Nanobody design against a Bacteroidota transcriptional regulator

The nanobody covered a mostly helical surface on a transcriptional regulator from Bacteroidota. Charged side chains flanked a histidine there, with a nonpolar patch and tyrosines beyond them. All structures and effects on binding described here were computed, and none was measured in an experiment.

Target sequence: MSIKEKYFKLFRENNGRLSETELGEKLGLDETETHRIIAQLLTEYKIEYKQNKACDYSLFKPPKPRRKNDKY

Starting nanobody: QVQLVESGGGVVQTGDSLMLSCTVSGHIPRIFLTGWFRQTPRKQREFVAAIRSSDGSTIYGNSVKGRFTVSRDNAKNMVYLRMNSLKPEDTAVYFCAVMLLRSRLVDDPELYAYWGQGTQVTVSS

A model of the two together, with the target as the first chain:
């Protein structure tokens, strides 16, 4: 399992309890390594910039199709 | 599908000025930084300059500081690189790229999510 895959697994299990930086530290990653992983996960649409508790990122949620009279 | 397209490259003489443009189109996630890189054959991409989306602050690589200026037009989703006092060593393919995370590591190409195809700048003696 690649270090990116280990990070994303921990990210999902953590569910925002620790920051993205703290997760990197648990895997022995420095700032550069952690930021490179975050950049990859963003590009792969696995995470998005949306705060979740202590973390600045959340799991990516695809947009829902719009419906007529949906909601209003 | 974010697309970045550079334009404005060409052949110029030592001492000339040139302005490059970067157009960002498509569905755009939150962009924190737009940067310019350049590459010659057999070398890694060199950081040139960047502009932060939040406040328009700019960062320059040492080899271009004082000669190059990065700016933006938010209404048109365009970023510019004005290159003054060009030298033969500025000859390269110039790329624009965008960073989708907040980071102080602005010169690391691996942090940039989307890249343009590049535009050639050639500076003759």
């Amino acid at each position: 399992m690649s270090i990116k895959e280990k990070y994303f697994k921990l990210f999902r299990e953590n569910n925002g309890r620790l920051s993205e930086t703290e997760l990197g530290e648990k895997l022995g990653l420095d700032e550069t390594e952690t930021h490179r992983i975050i950049a990859q996960l963003l590009t792969e649409y696995k995470i998005e910039y949306k705060q979740n508790k202590a973390c600045d990122y959340s799991l990516f949620k695809p947009p829902k199709p719009r419906r007529k009279n949906d909601k209003y | 599908q974010v697309q970045l397209v550079e334009s404005g490259g060409g052949v110029v003489q030592t001492g000339d000025s040139l302005m490059l443009s970067c157009t960002v189109s498509g569905h755009i996630p939150r962009i924190f930084l737009t940067g310019w890189f350049r590459q010659t054959p057999r070398k890694q991409r060199e950081f040139v300059a960047a502009i932060r989306s939040s406040d328009g602050s700019t960062i320059y690589g040492n080899s271009v500081k004082g000669r190059f200026t990065v700016s933006r037009d938010n209404a048109k989703n365009m970023v510019y690189l004005r290159m003054n006092s060009l030298k033969p060593e500025d000859t390269a393919v110039y790329f624009c790229a965008v960073m989708l995370l907040r980071s102080r590591l602005v010169d690391d190409p691996e942090l940039y999510a989307y890249w343009g195809q590049g535009t050639q700048v050639t500076v003759s003696s």

Residues are numbered sequentially along each chain, not by an antibody scheme, and every swap was in the binder. At the start, its CDR3 loop made most of the contacts. Binder S103 hydrogen-bonded to target H35, with binder L101 and L111 packed alongside, while binder R104 formed a salt bridge with target E31. Binder D108 and E110 both paired with target R36. From CDR1, R30 and F32 rested against target Y49.

1. With L101->A and A113->S in CDR3, the modelled interface improved, and both swaps were carried forward. The leucine had lain against target H35 and I38, whereas the smaller alanine met I38 and A39. Position 113 still only grazed the target. The pose shifted, bringing binder P29 onto target Y45, binder L100 onto target L42, and the backbone of binder R102 into a hydrogen bond with target Y57. Binder F32, L105 and Y114 lost their contacts with target Y49, E31 and Y45, respectively. The new seating may explain the gain, but neither swap could be credited alone.

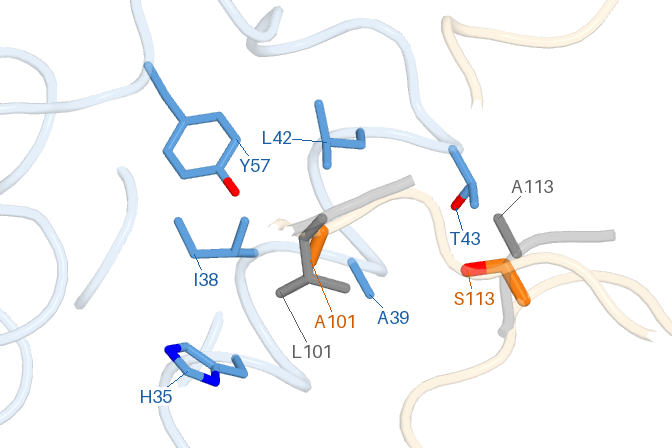
L101->A and A113->S, with old side chains in gray, new ones in orange, and target H35, I38, A39, L42, T43 and Y57 in blue. The close-ups each come from a single predicted structure, whose polar contacts are dashed; some don't hold up in repeat predictions, and the text doesn't count them.

2. The CDR3 swaps S103->V and E110->G were predicted to impair binding severely. The serine had hydrogen-bonded to target H35 and the glutamate had paired with target R36, but this variant could not be placed reliably. Valine has no hydroxyl to offer the histidine, a plausible cause that the double swap did not isolate.

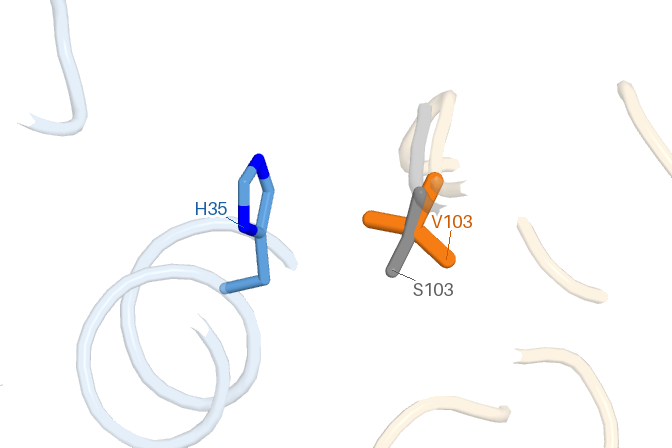
S103->V beside target H35.

3. Combining L105->D with E110->A made the nanobody far less likely to bind, by the model. No dependable pose emerged. Binder L105 had leaned on target T32, and an aspartate there may have replaced useful packing with a negative charge near target E31. The alanine also removed a charged partner of target R36.

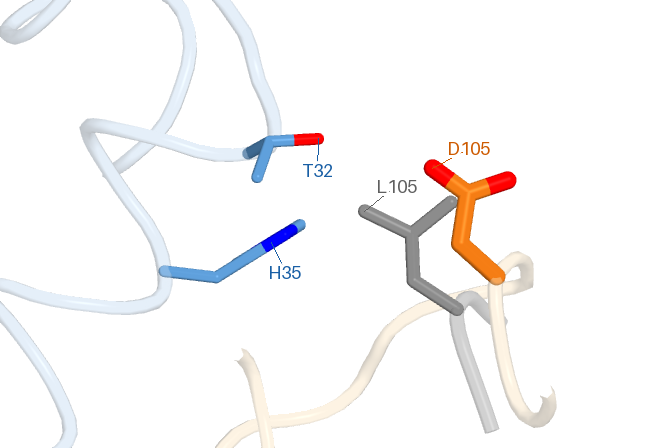
L105->D with target T32 and H35.

4. E110->G alone was predicted to improve binding, and this variant became the best design so far. The glutamate's packing and salt bridge with target R36 gave way to a glancing contact, while binder L100 gained packing against target T43. That salt bridge was evidently dispensable, perhaps because binder D108 already paired with the arginine. This result also pointed to the valine as the likelier problem in variant 2.

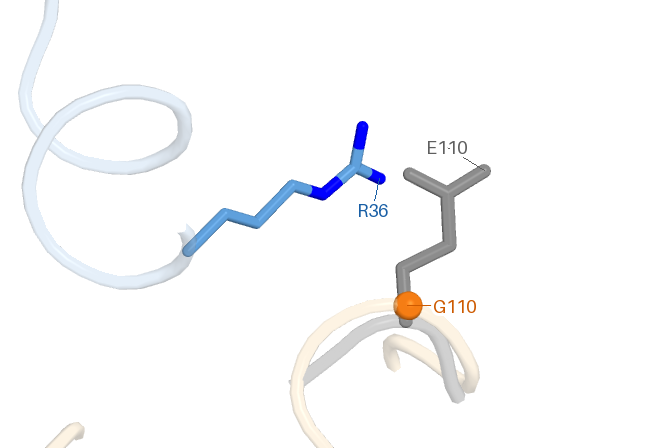
E110->G beside target R36.

5. When L100->H and S113->I were made in CDR3, the modelled interface deteriorated sharply. Binder L100 had nestled against target L42 and T43, and binder S113 had only brushed target A39 and T43. The variant had no trustworthy placement. A polar histidine may have suited the target leucine poorly, or the isoleucine may have needed more room than the serine.

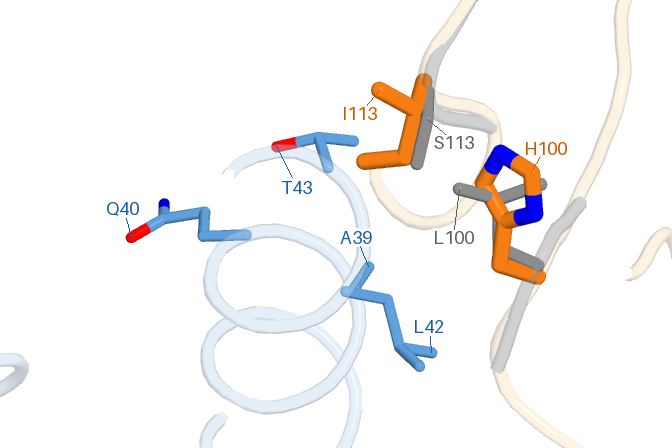
L100->H and S113->I, laid onto the earlier design's pose, with target A39, Q40, L42 and T43.

6. R102->Y with S103->M left the design much less likely to bind, by the model, and its position on the target became uncertain. Binder R102 had packed against target Y49, formed a salt bridge with target D56 and hydrogen-bonded through its backbone to target Y57. Tyrosine lacked the charge, and methionine lacked the serine hydroxyl that had engaged target H35. Either loss could have mattered.

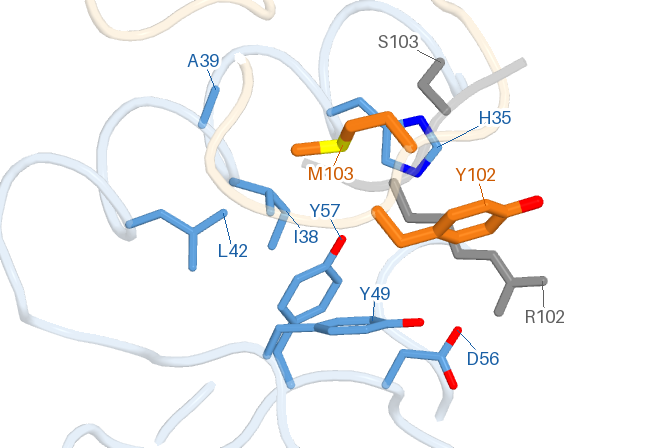
R102->Y and S103->M among target H35, I38, A39, L42, Y49, D56 and Y57.

7. A101->M and Y114->K, both in CDR3, were predicted to impair binding greatly. Methionine kept the alanine's contacts with target I38 and A39 and also reached H35 and L42. Binder Y114 had packed against target T43, but the lysine only skimmed target Y45. Despite gains elsewhere, binder L100 came away from target L42 and T43, and binder P29 from target Y45. The methionine may have displaced its neighbor, or the tyrosine may have been supporting the loop.

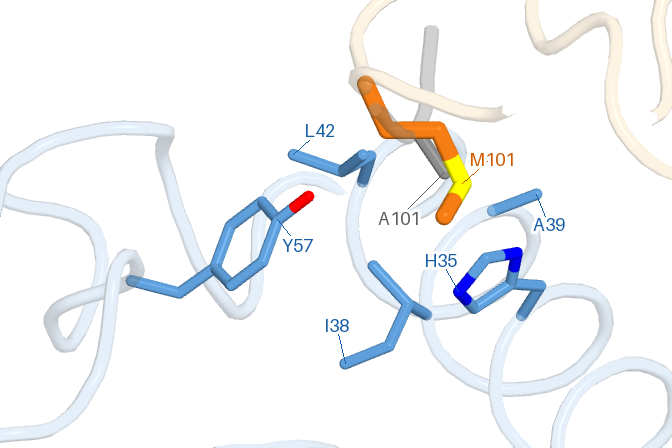
A101->M with target H35, I38, A39, L42 and Y57.

8. After G110->Q and Y114->V, the modelled interface deteriorated badly, leaving no credible pose. Glutamine added a side chain where glycine had hardly met target R36, and valine removed the ring that had lain on target T43. Both variants that replaced binder Y114 fared poorly, hinting that the ring was useful, although each carried a second swap.

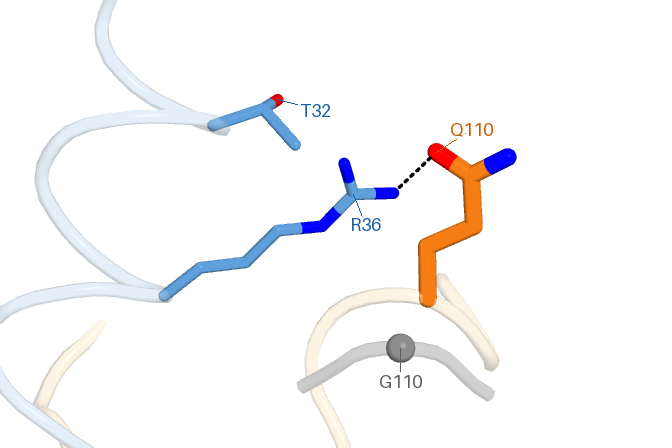
G110->Q near target T32 and R36.

9. Pairing R30->N in CDR1 with A101->L in CDR3 made binding far less likely, by the model. The arginine had rested on target Y49 and the alanine on target I38 and A39, but their replacements could not be located with confidence. Leucine had been accommodated at 101 in the starting design, so suspicion fell on the loss of the arginine. The leucine might also have fitted the shifted pose less well.

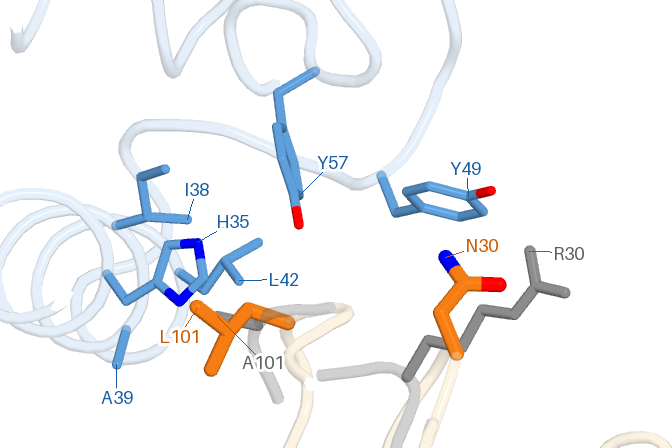
A101->L and R30->N with target H35, I38, A39, L42, Y49 and Y57.

10. P29->S in CDR1 and A101->I in CDR3 improved the modelled interface, and both joined the best design so far. Isoleucine kept the packing against target I38 and A39 and extended it to H35. The serine gave up the proline's contact with target Y45, but binder H27 and the backbone of framework Q1 now hydrogen-bonded to that tyrosine. Binder R30 left target Y49 and bonded to the backbone of target L42. Binder L100 lost target T43, and binder R102 lost its salt bridge with target D56. Fuller nonpolar packing, a more flexible CDR1, or both may have outweighed these losses.

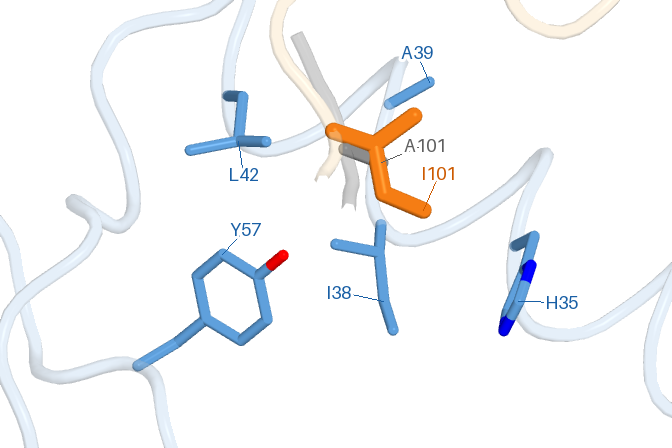
A101->I with target H35, I38, A39, L42 and Y57.

11. R102->E together with G110->E was predicted to impair binding heavily, and no reliable complex was obtained. The arginine had engaged target Y49 and Y57, while the glycine had only grazed target R36. Earlier designs had held a pose with glutamate at 110, so the charge reversal at 102, near the acidic target D56, seemed the larger problem.

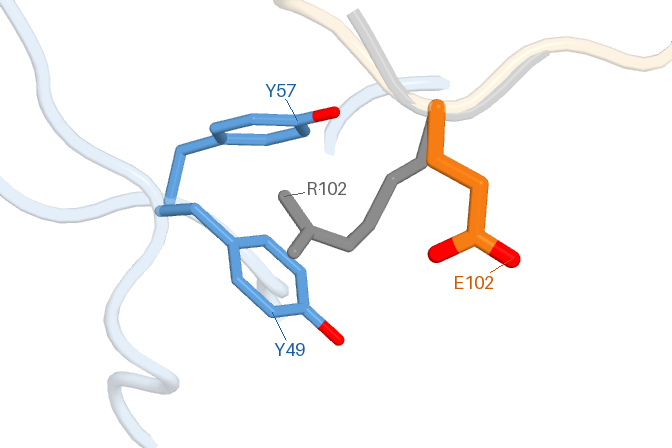
R102->E, laid onto the earlier design's pose, with target Y49 and Y57.

12. With S103->G as the only swap, the modelled interface deteriorated drastically. Removing the side chain that had packed and hydrogen-bonded against target H35 was enough to leave the nanobody without a convincing pose. This was the most direct evidence for serine here, though glycine's added flexibility may also have unsettled the loop.

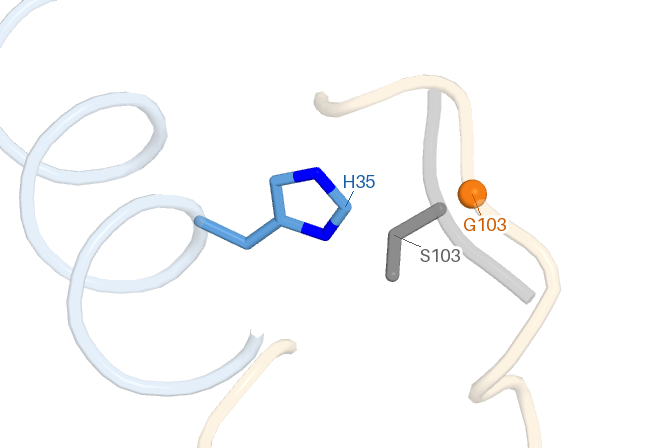
S103->G beside target H35.

13. The variant carrying R104->M and G110->D in CDR3 was much less likely to bind, by the model. The arginine's salt bridge with target E31 disappeared, and methionine found no lasting contact. Aspartate, like the glycine before it, scarcely reached target R36. The lost charge pair was the more obvious explanation, but a cost from the aspartate could not be excluded.

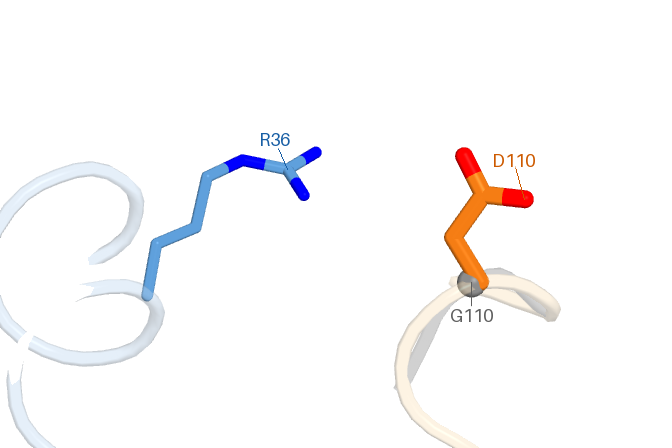
G110->D near target R36, with the old binder laid onto the new pose.

14. On its own, D108->L in CDR3 was predicted to impair binding severely. The aspartate had formed a salt bridge with target R36, whereas leucine merely brushed target T32. With binder E110 already gone, the swap probably left the arginine without an acidic partner, a role that a nonpolar side chain could not fill.

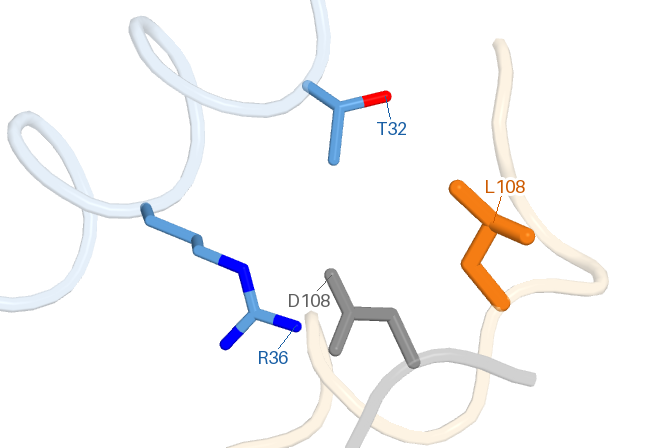
D108->L with target T32 and R36.

15. L100->N and S103->A caused a large deterioration in the modelled interface, and the pose was no longer well defined. Asparagine put a polar amide where leucine had packed against target L42, and alanine removed the hydroxyl that had bonded to target H35. Either change may have been sufficient.

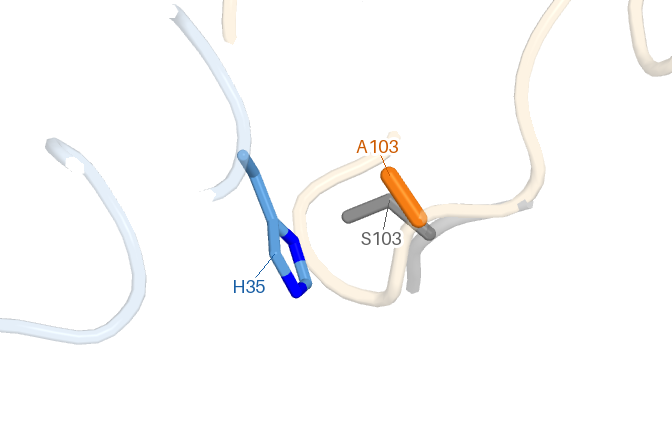
S103->A, laid onto the earlier design's pose, beside target H35.

16. With S103->R and G110->Y, binding became far less likely, by the model. Both swaps put bulky side chains in place of small ones, the serine at target H35 and the glycine near target R36. Crowding and the loss of the serine's hydrogen bond were plausible causes, but there was no dependable pose in which to check them.

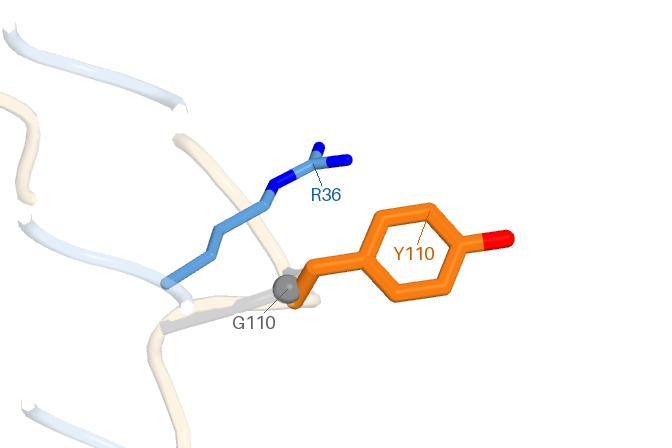
G110->Y, laid onto the earlier design's pose, near target R36.

The best design overall was variant 10, which differed from the start by P29->S, L101->I, E110->G and A113->S. It was far more likely to bind than the starting nanobody, by the model, and its interface was predicted with confidence.

Final nanobody: QVQLVESGGGVVQTGDSLMLSCTVSGHISRIFLTGWFRQTPRKQREFVAAIRSSDGSTIYGNSVKGRFTVSRDNAKNMVYLRMNSLKPEDTAVYFCAVMLIRSRLVDDPGLYSYWGQGTQVTVSS

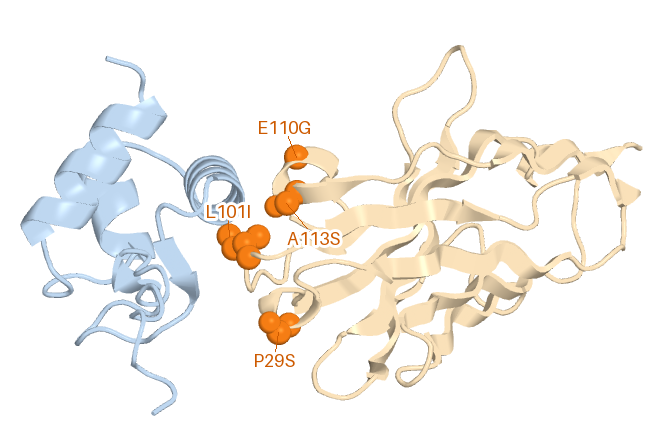
The whole final complex, with the target in pale blue, the binder in pale orange and the side chains that differ from the start as orange spheres.

The predictions favored a CDR3 that met the target helix with a small hydrogen-bonding side chain, nonpolar packing and complementary charges. Single swaps gave the firmest support to serine at binder 103, facing target H35, and aspartate at binder 108, facing target R36. They also favored glycine over glutamate at 110, even at the cost of a salt bridge.

Paired swaps and the final contacts suggested the rest. The favored binder had leucine at 100 against target L42, isoleucine at 101 against target H35, I38 and A39, arginine at 102 along target Y49, and arginine at 104 opposite target E31. Binder L105 and L111 added packing around target H35, and binder S113 hydrogen-bonded to target T43. Outside CDR3, binder Q1, H27 and R30 supplied hydrogen bonds to target Y45.

The predictions argued most clearly against replacing binder S103 or making D108 nonpolar. With less certainty, they also disfavored polar residues at 100, larger residues at 110, and the removal of binder R30, R102, R104 or Y114.